Mutating a minibinder against bacterial alanine racemase

The starting design is a 73-residue minibinder that sits against a portion of bacterial alanine racemase.

Target sequence: AATDQEIQNAASLNMEELLGNYEQAQRLSVWAKQQGLTLAYHLGLNAGGMDRNGLELDSALGKQQALRMTKLLNLKLVVIMTHYAVEDEKYVRERLAVFNQQTDWIIKKAKLKREALTLHTANSFATLTVPESHLDMVRAGGVI

Starting binder: QRRVLIDGDLVRVRYKRRDEGDKTIYDYEFTYPKGSESVDRFKDYIEKNFNATPKIYYEGNNTVLRVRITLRR

A model of the two together, with the target as the first chain:
Amino acid sequence: AATDQEIQNAASLNMEELLGNYEQAQRLSVWAKQQGLTLAYHLGLNAGGMDRNGLELDSALGKQQALRMTKLLNLKLVVIMTHYAVEDEKYVRERLAVFNQQTDWIIKKAKLKREALTLHTANSFATLTVPESHLDMVRAGGVI
Amino acid sequence: QRRVLIDGDLVRVRYKRRDEGDKTIYDYEFTYPKGSESVDRFKDYIEKNFNATPKIYYEGNNTVLRVRITLRR
């Protein structure tokens, strides 16, 4: 069984969670505070057209939730990402534009430093068909 | 020329785009660190999913994947 020290060591080794809504983030923030930790997390935006796959920033509620997430204690936002629902060049370009608009808005409103974030959207298809989607990282070359 | 993380490797990506009629042509160069296994998986993906012939070159401490991707609109 894992000891408290082993759990703390895993957290200090940068255990990172993908979060797509404020309620999950708030619960993680409370848990991290109780442990005396600060946890890195990834914000998943539903900019790529997937059903119920990330935070919806096309509404006032979603925008408010994104900003509240960036202010939660004991959490550190390190990644913003999305997934594309369709492997089609035009679709990818359209959804990339949405992703870029949404991330630019978050970064400006939350006064984040772009250089402190890793942004990624591209799977193998997008990497090869839409080079603008490369951003900071791609998810290409993995197991099919 | 951009550096991105691909499957855990820090990869330098260069490309040139050229439009010819109803085609867009991308000449890609992906420069991986020596000993990277992910380059072989990416090469296999390209061969299976695109009408393209990626080539791997070993240049100093780097493994370089070059490929032309042609897209029709």

The binder's N-terminal loop runs along target residues Leu135 to Ala140, pairing backbone to backbone. Its strands and helix gather hydrophobic side chains around the target helix bearing Leu128. All structures and outcomes here are computed, not measured by experiment.

Each candidate is built on the reference, the best design so far. Target residues are labelled as such; all others are the binder's.

1. The first candidate is I69L+L71M, and it is predicted to bind less tightly than the starting reference. Leu69 still meets target Leu128 and Met71 target Thr129, but Phe42 loses target Gly141. With the chemistry so similar, the contacts explain little.

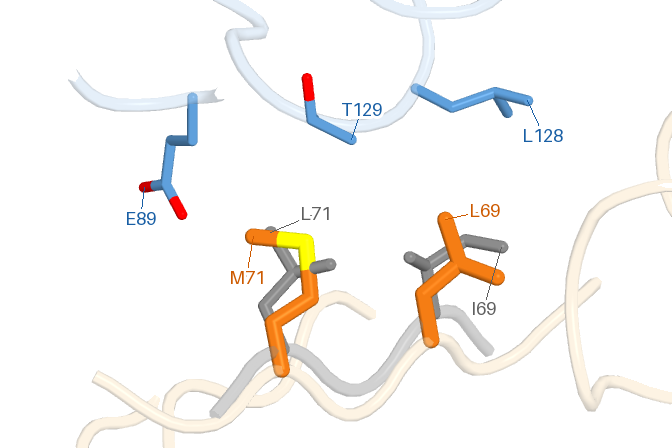
I69L+L71M near target Leu128 and Thr129, with old side chains gray, new ones orange and target residues blue. Each close-up shows one of several predicted models, with close polar atoms joined by dashes; the description keeps to bonds found in a majority of the models.

2. For Y15M+F30H, predicted binding is far lower. Tyr15 lies against target Pro131 in the reference, and Phe30 against target Thr127 and Leu128, but the candidate cannot be placed reliably. Losing one ring and making the other polar probably undermines this hydrophobic surface.

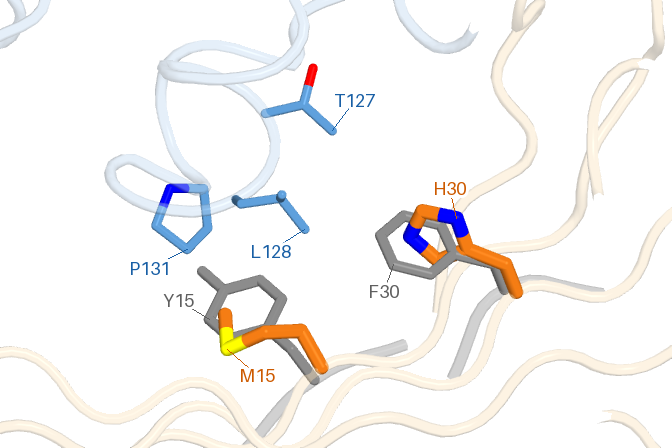
Y15M+F30H with target Thr127, Leu128 and Pro131.

3. Swap in R2K+T24I and modelled binding stays about the same, so the reference stands. Lys2 keeps the hydrogen bond to the backbone of target Leu135 but drops the salt bridge to target Asp136, while Tyr45 loses its hydrogen bond to target Phe125. Neither lost link seems essential. Position 24 stays off the interface.

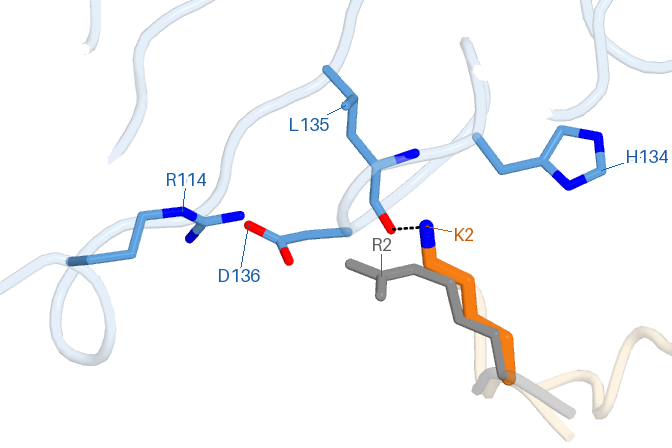
R2K beside target Leu135 and Asp136.

4. Next is V13T+Y28F, a looser predicted binder. Position 13 only grazes target His134 either way. Phe28 touches target Leu128, Pro131 and His134 but, lacking a hydroxyl, loses the hydrogen bonds to the target backbone at Thr127 and Leu128, a plausible cost.

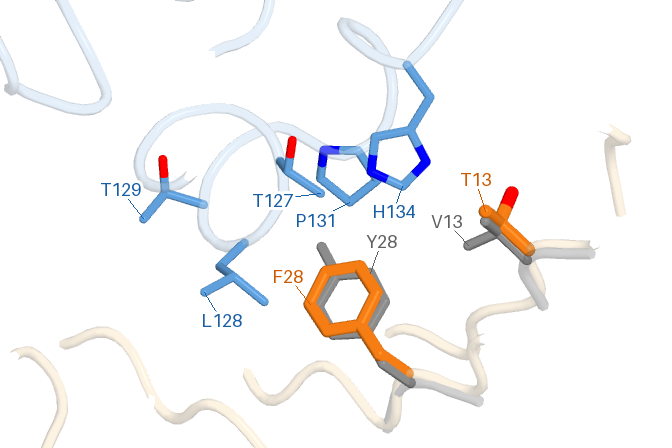
V13T+Y28F with target Thr127, Leu128, Pro131 and His134.

5. For V4I+R41Y, computed binding is higher, and this becomes the reference. Val4 meets only target Asp136, whereas the longer Ile4 also reaches target His134 and Val138. Tyr41 rests on target Gly141, replacing arginine's backbone hydrogen bond. Added packing at either position may be responsible.

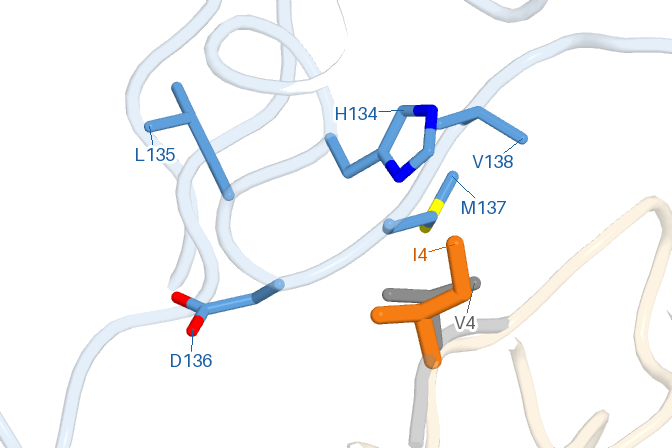
V4I against target His134, Asp136 and Val138.

6. Swap in I6A+I69V and predicted binding weakens. Ala6 cannot reach target Val138 and Ala140 as isoleucine does, Val69 only brushes target Leu128, and Ile4 loses its contacts too. The shorter side chains apparently leave gaps.

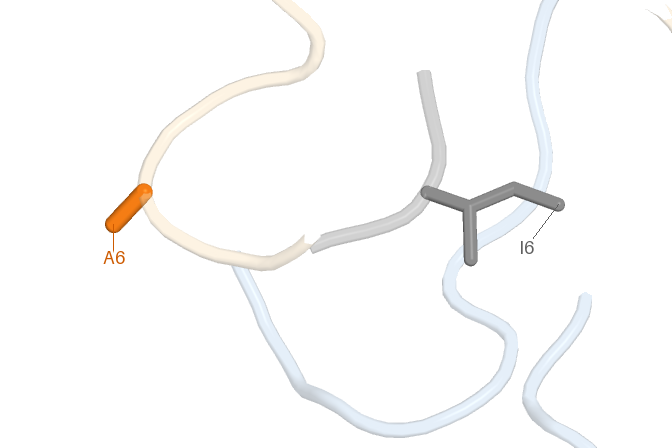
I6A with the old binder laid onto the new pose, and no target residue close enough to draw.

7. The candidate I6Q+F42R is expected to bind far more loosely, and no dependable pose emerges. In the reference, Ile6 covers target Val138 and Ala140, and Phe42 spans target Ser124, Leu128, Ala140 and Gly141. Burying an amide and a charge on this largely nonpolar patch is probably costly.

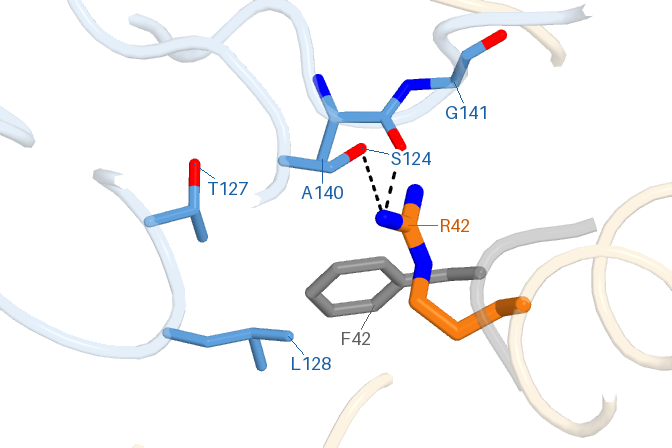
F42R among target Ser124, Leu128, Ala140 and Gly141.

8. For F42S+Y45H, modelled binding is lower. Ser42 gives up all of phenylalanine's contacts. His45 hydrogen-bonds to target Ser124 and Gly142 but leaves target Leu128 and Phe125. The new polar links seem not to repay the lost packing.

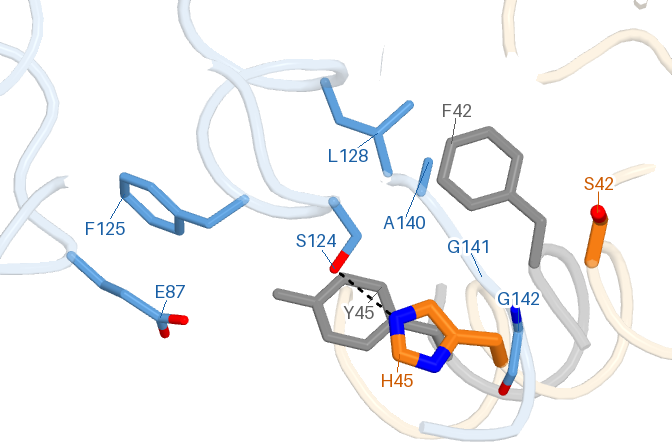
F42S+Y45H with target Ser124, Phe125, Leu128 and Gly142.

9. Swap in F42L+Y45H and the binder ends up far weaker in the prediction. Leu42 merely skims target Ala140, and His45 only rests on target Ser124, so both abandon target Leu128. Why leucine fares worse than serine is unclear, though histidine's hydrogen bonds are missing here.

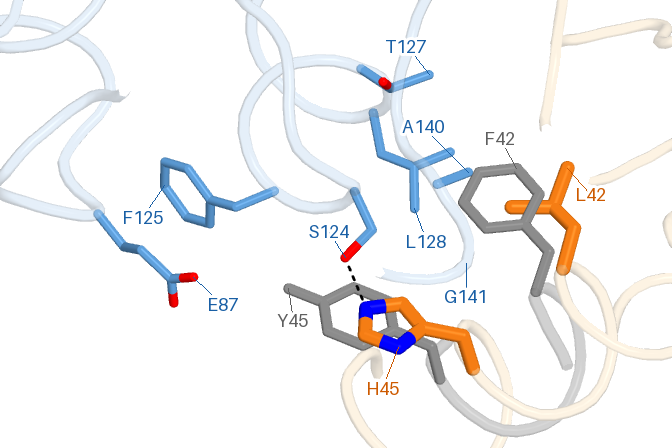
F42L+Y45H with target Ser124, Leu128 and Ala140.

10. Next is I46Q+F50V, predicted to be a looser binder. Gln46 still meets target Leu128, now with a polar side chain. Val50 hardly reaches it, whereas Phe50 covers target Phe125, Leu128 and Thr129. Both mutations plausibly thin the hydrophobic cover.

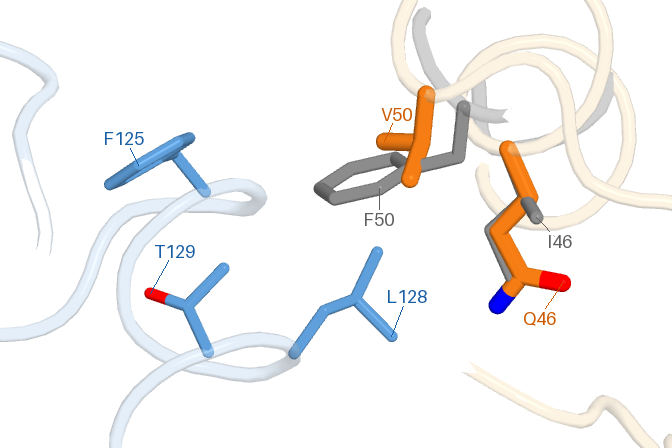
I46Q+F50V with target Phe125, Leu128 and Thr129.

11. For L5I+L10V, predicted binding is higher, and both mutations join the reference. Ile5 keeps leucine's contact with target Met137 and backbone pairing with target Val138, and restores pairing with target Asp136. Val10 makes no lasting contact, while Tyr41 gains target Val143. Beta-branched residues favor extended backbones, which may help.

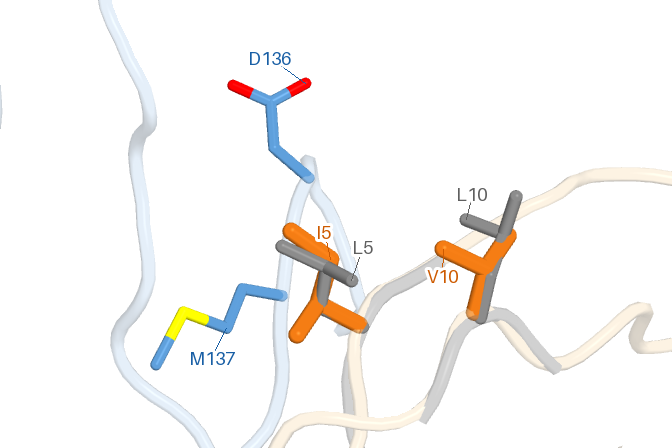
L5I+L10V near target Asp136 and Met137.

12. Swap in S38A+D44S and computed binding weakens. Ala38 settles onto target Gly141, which serine only grazes; position 44 stays off the interface. The binder shifts: Tyr32 gains a hydrogen bond to target Ala140, but Arg2 loses its bond to target Leu135 and Ile4 leaves target His134 and Asp136.

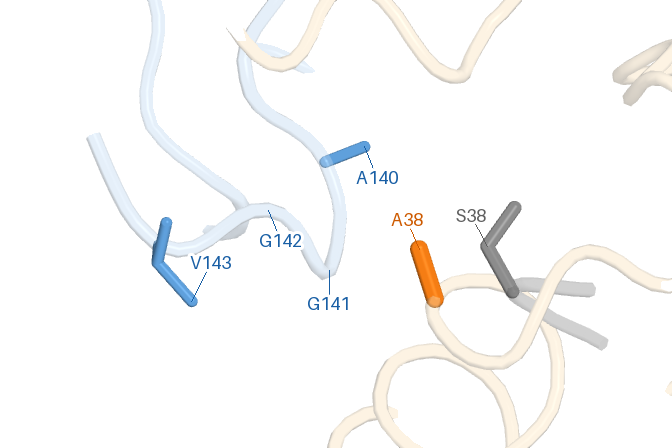
S38A beside target Ala140 and Gly141.

13. The candidate F42M+Y45I is predicted to bind about as tightly as the reference, which stays. Met42 retains only target Leu128, and Ile45 only target Ser124. Asp7 gains a hydrogen bond to target Ala140 and Phe50 regains target Phe125, perhaps compensating. Aromatic rings therefore seem not to be obligatory here.

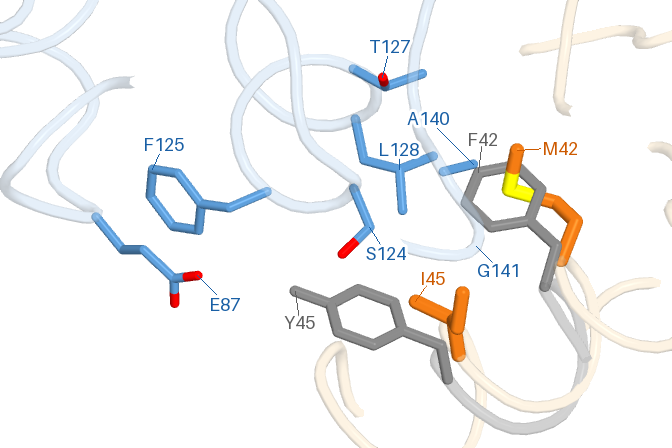
F42M+Y45I with target Ser124, Leu128 and Ala140.

14. For I5P+Y45F, expected binding is lower. Phe45 keeps tyrosine's packing but loses its hydrogen bond to target Phe125. Pro5 loses the backbone pairing with target Asp136 and Val138 and meets target His42 as the binder shifts. Proline has no backbone NH to donate, making it the likelier cause.

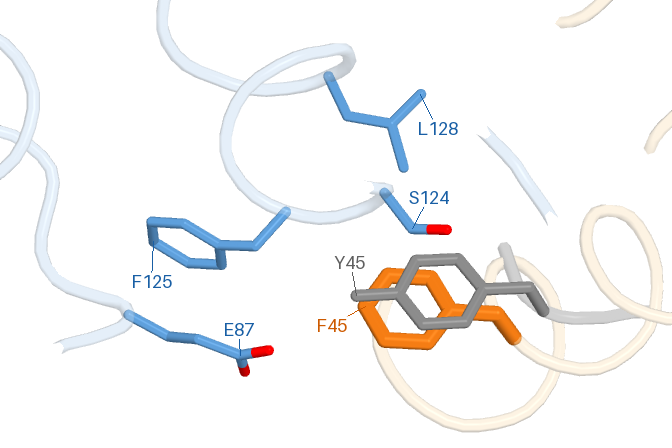
Y45F with target Ser124, Phe125 and Leu128.

15. Swap in I4Q+Y45E and the binder ends up weaker in the model. Gln4 loses all of isoleucine's contacts. Glu45 hydrogen-bonds to target Ser124 but leaves target Leu128, and the pose moves. Polar side chains appear to be poor substitutes for this packing.

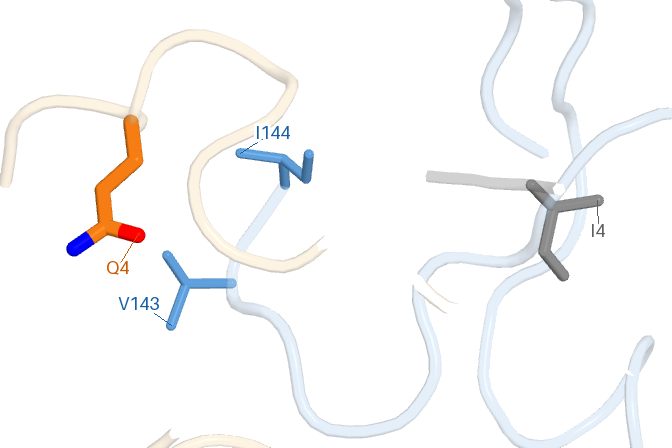
I4Q near target Val143 and Ile144, with the old binder laid onto the new pose.

16. Next is R2G+Y28H, a looser predicted binder. Gly2 loses the hydrogen bond to target Leu135. His28 keeps the packing and hydrogen bond at target Leu128 but misses target Thr127, perhaps because it is shorter than tyrosine.

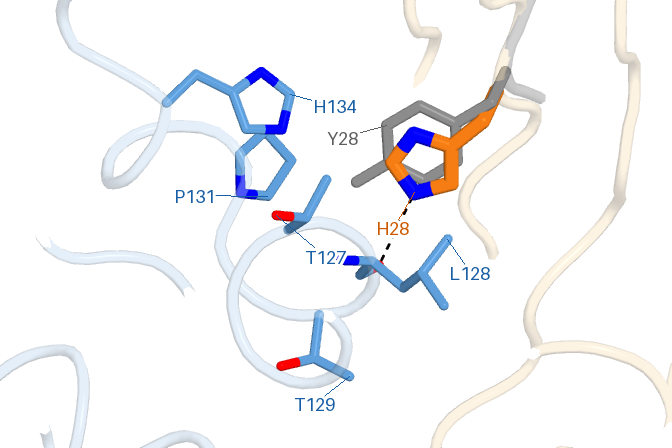
Y28H with target Thr127 and Leu128.

17. For R2M+Y28W, modelled binding is lower. Met2 cannot hold the hydrogen bond to target Leu135. Trp28 still bonds to target Leu128 and adds packing on target Pro131 and His134, yet misses target Thr127. All three replacements for Tyr28 lose that bond, suggesting it matters, though none comes alone.

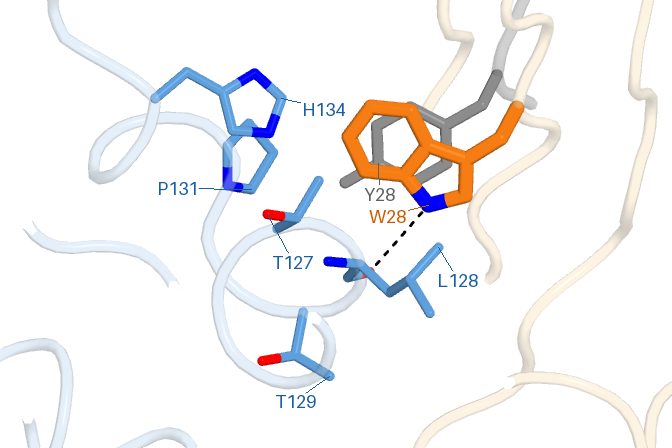
Y28W with target Thr127, Leu128, Pro131 and His134.

18. Swap in D7W+Y41W and predicted binding weakens. Trp7 spreads over target Gly141, Gly142 and Ile144, where aspartate barely meets the surface. Trp41 keeps target Gly141 but loses target Val143, while Ile4 and Ile6 shed contacts. Two bulky rings may crowd this target loop.

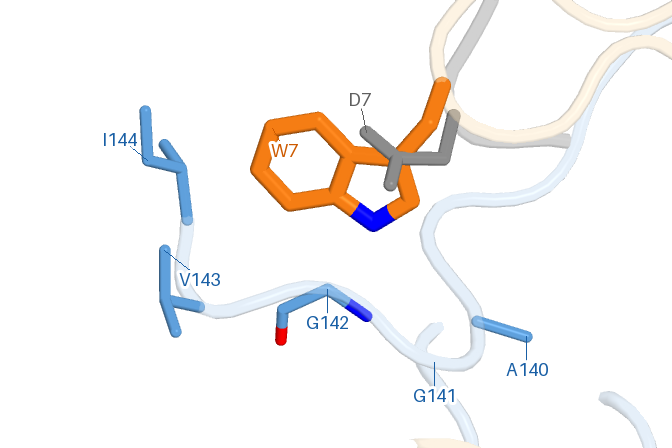
D7W along target Gly141, Gly142 and Ile144.

19. The candidate E29V+S38A is predicted to bind more tightly and becomes the reference. Position 29 stays off the interface, and Ala38 again settles onto target Gly141. The binder shifts, costing Arg2 and Ile4 their earlier contacts, but Val10 gains target His120 and Met137, and Val11 pairs with the backbone of target Val138. Since S38A also appears in candidate 12, it cannot alone explain the gain; valine may stabilize the binder's strand.

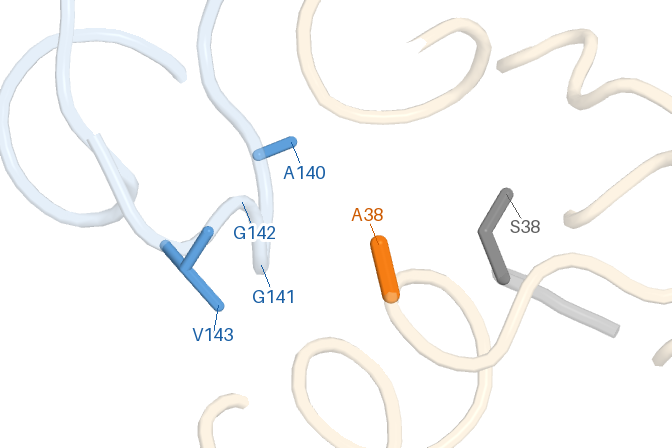
S38A near target Ala140, Gly141 and Gly142.

The best design overall carries V4I+L5I+L10V+E29V+S38A+R41Y. It is predicted to bind far better than the start, with a confidently modelled interface.

Final binder: QRRIIIDGDVVRVRYKRRDEGDKTIYDYVFTYPKGSEAVDYFKDYIEKNFNATPKIYYEGNNTVLRVRITLRR

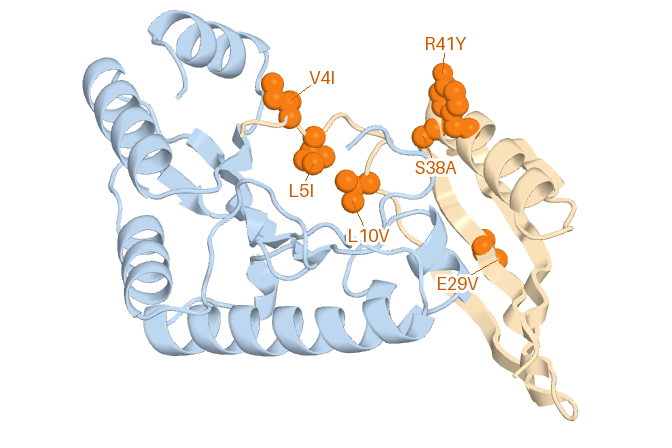
The final complex, with the target pale blue, the binder pale orange and side chains that differ from the start as orange spheres.

The predictions favor a hydrophobic collar around target Leu128, supplied by Phe30, Phe42, Tyr45, Ile46, Phe50 and Ile69, with Tyr15 on target Pro131. Positions 42 and 45 tolerate methionine and isoleucine together. Position 28 seems best served by tyrosine, which both packs and hydrogen-bonds to the target backbone at Thr127 and Leu128.

They also favor backbone pairing with target Val138, made first by residue 5 and finally by Val11, with branched hydrophobic side chains nearby. In the final pose, Ile4 meets target Met15, Ile5 target His42 and Ile144, and Val10 target Met137, while the small Ala38 fits against target Gly141.

Because mutations come in pairs, individual effects remain inferences. Still, the predictions argue against polar, charged or much smaller residues in the collar, proline in the pairing segment, and paired tryptophans beside target Gly141.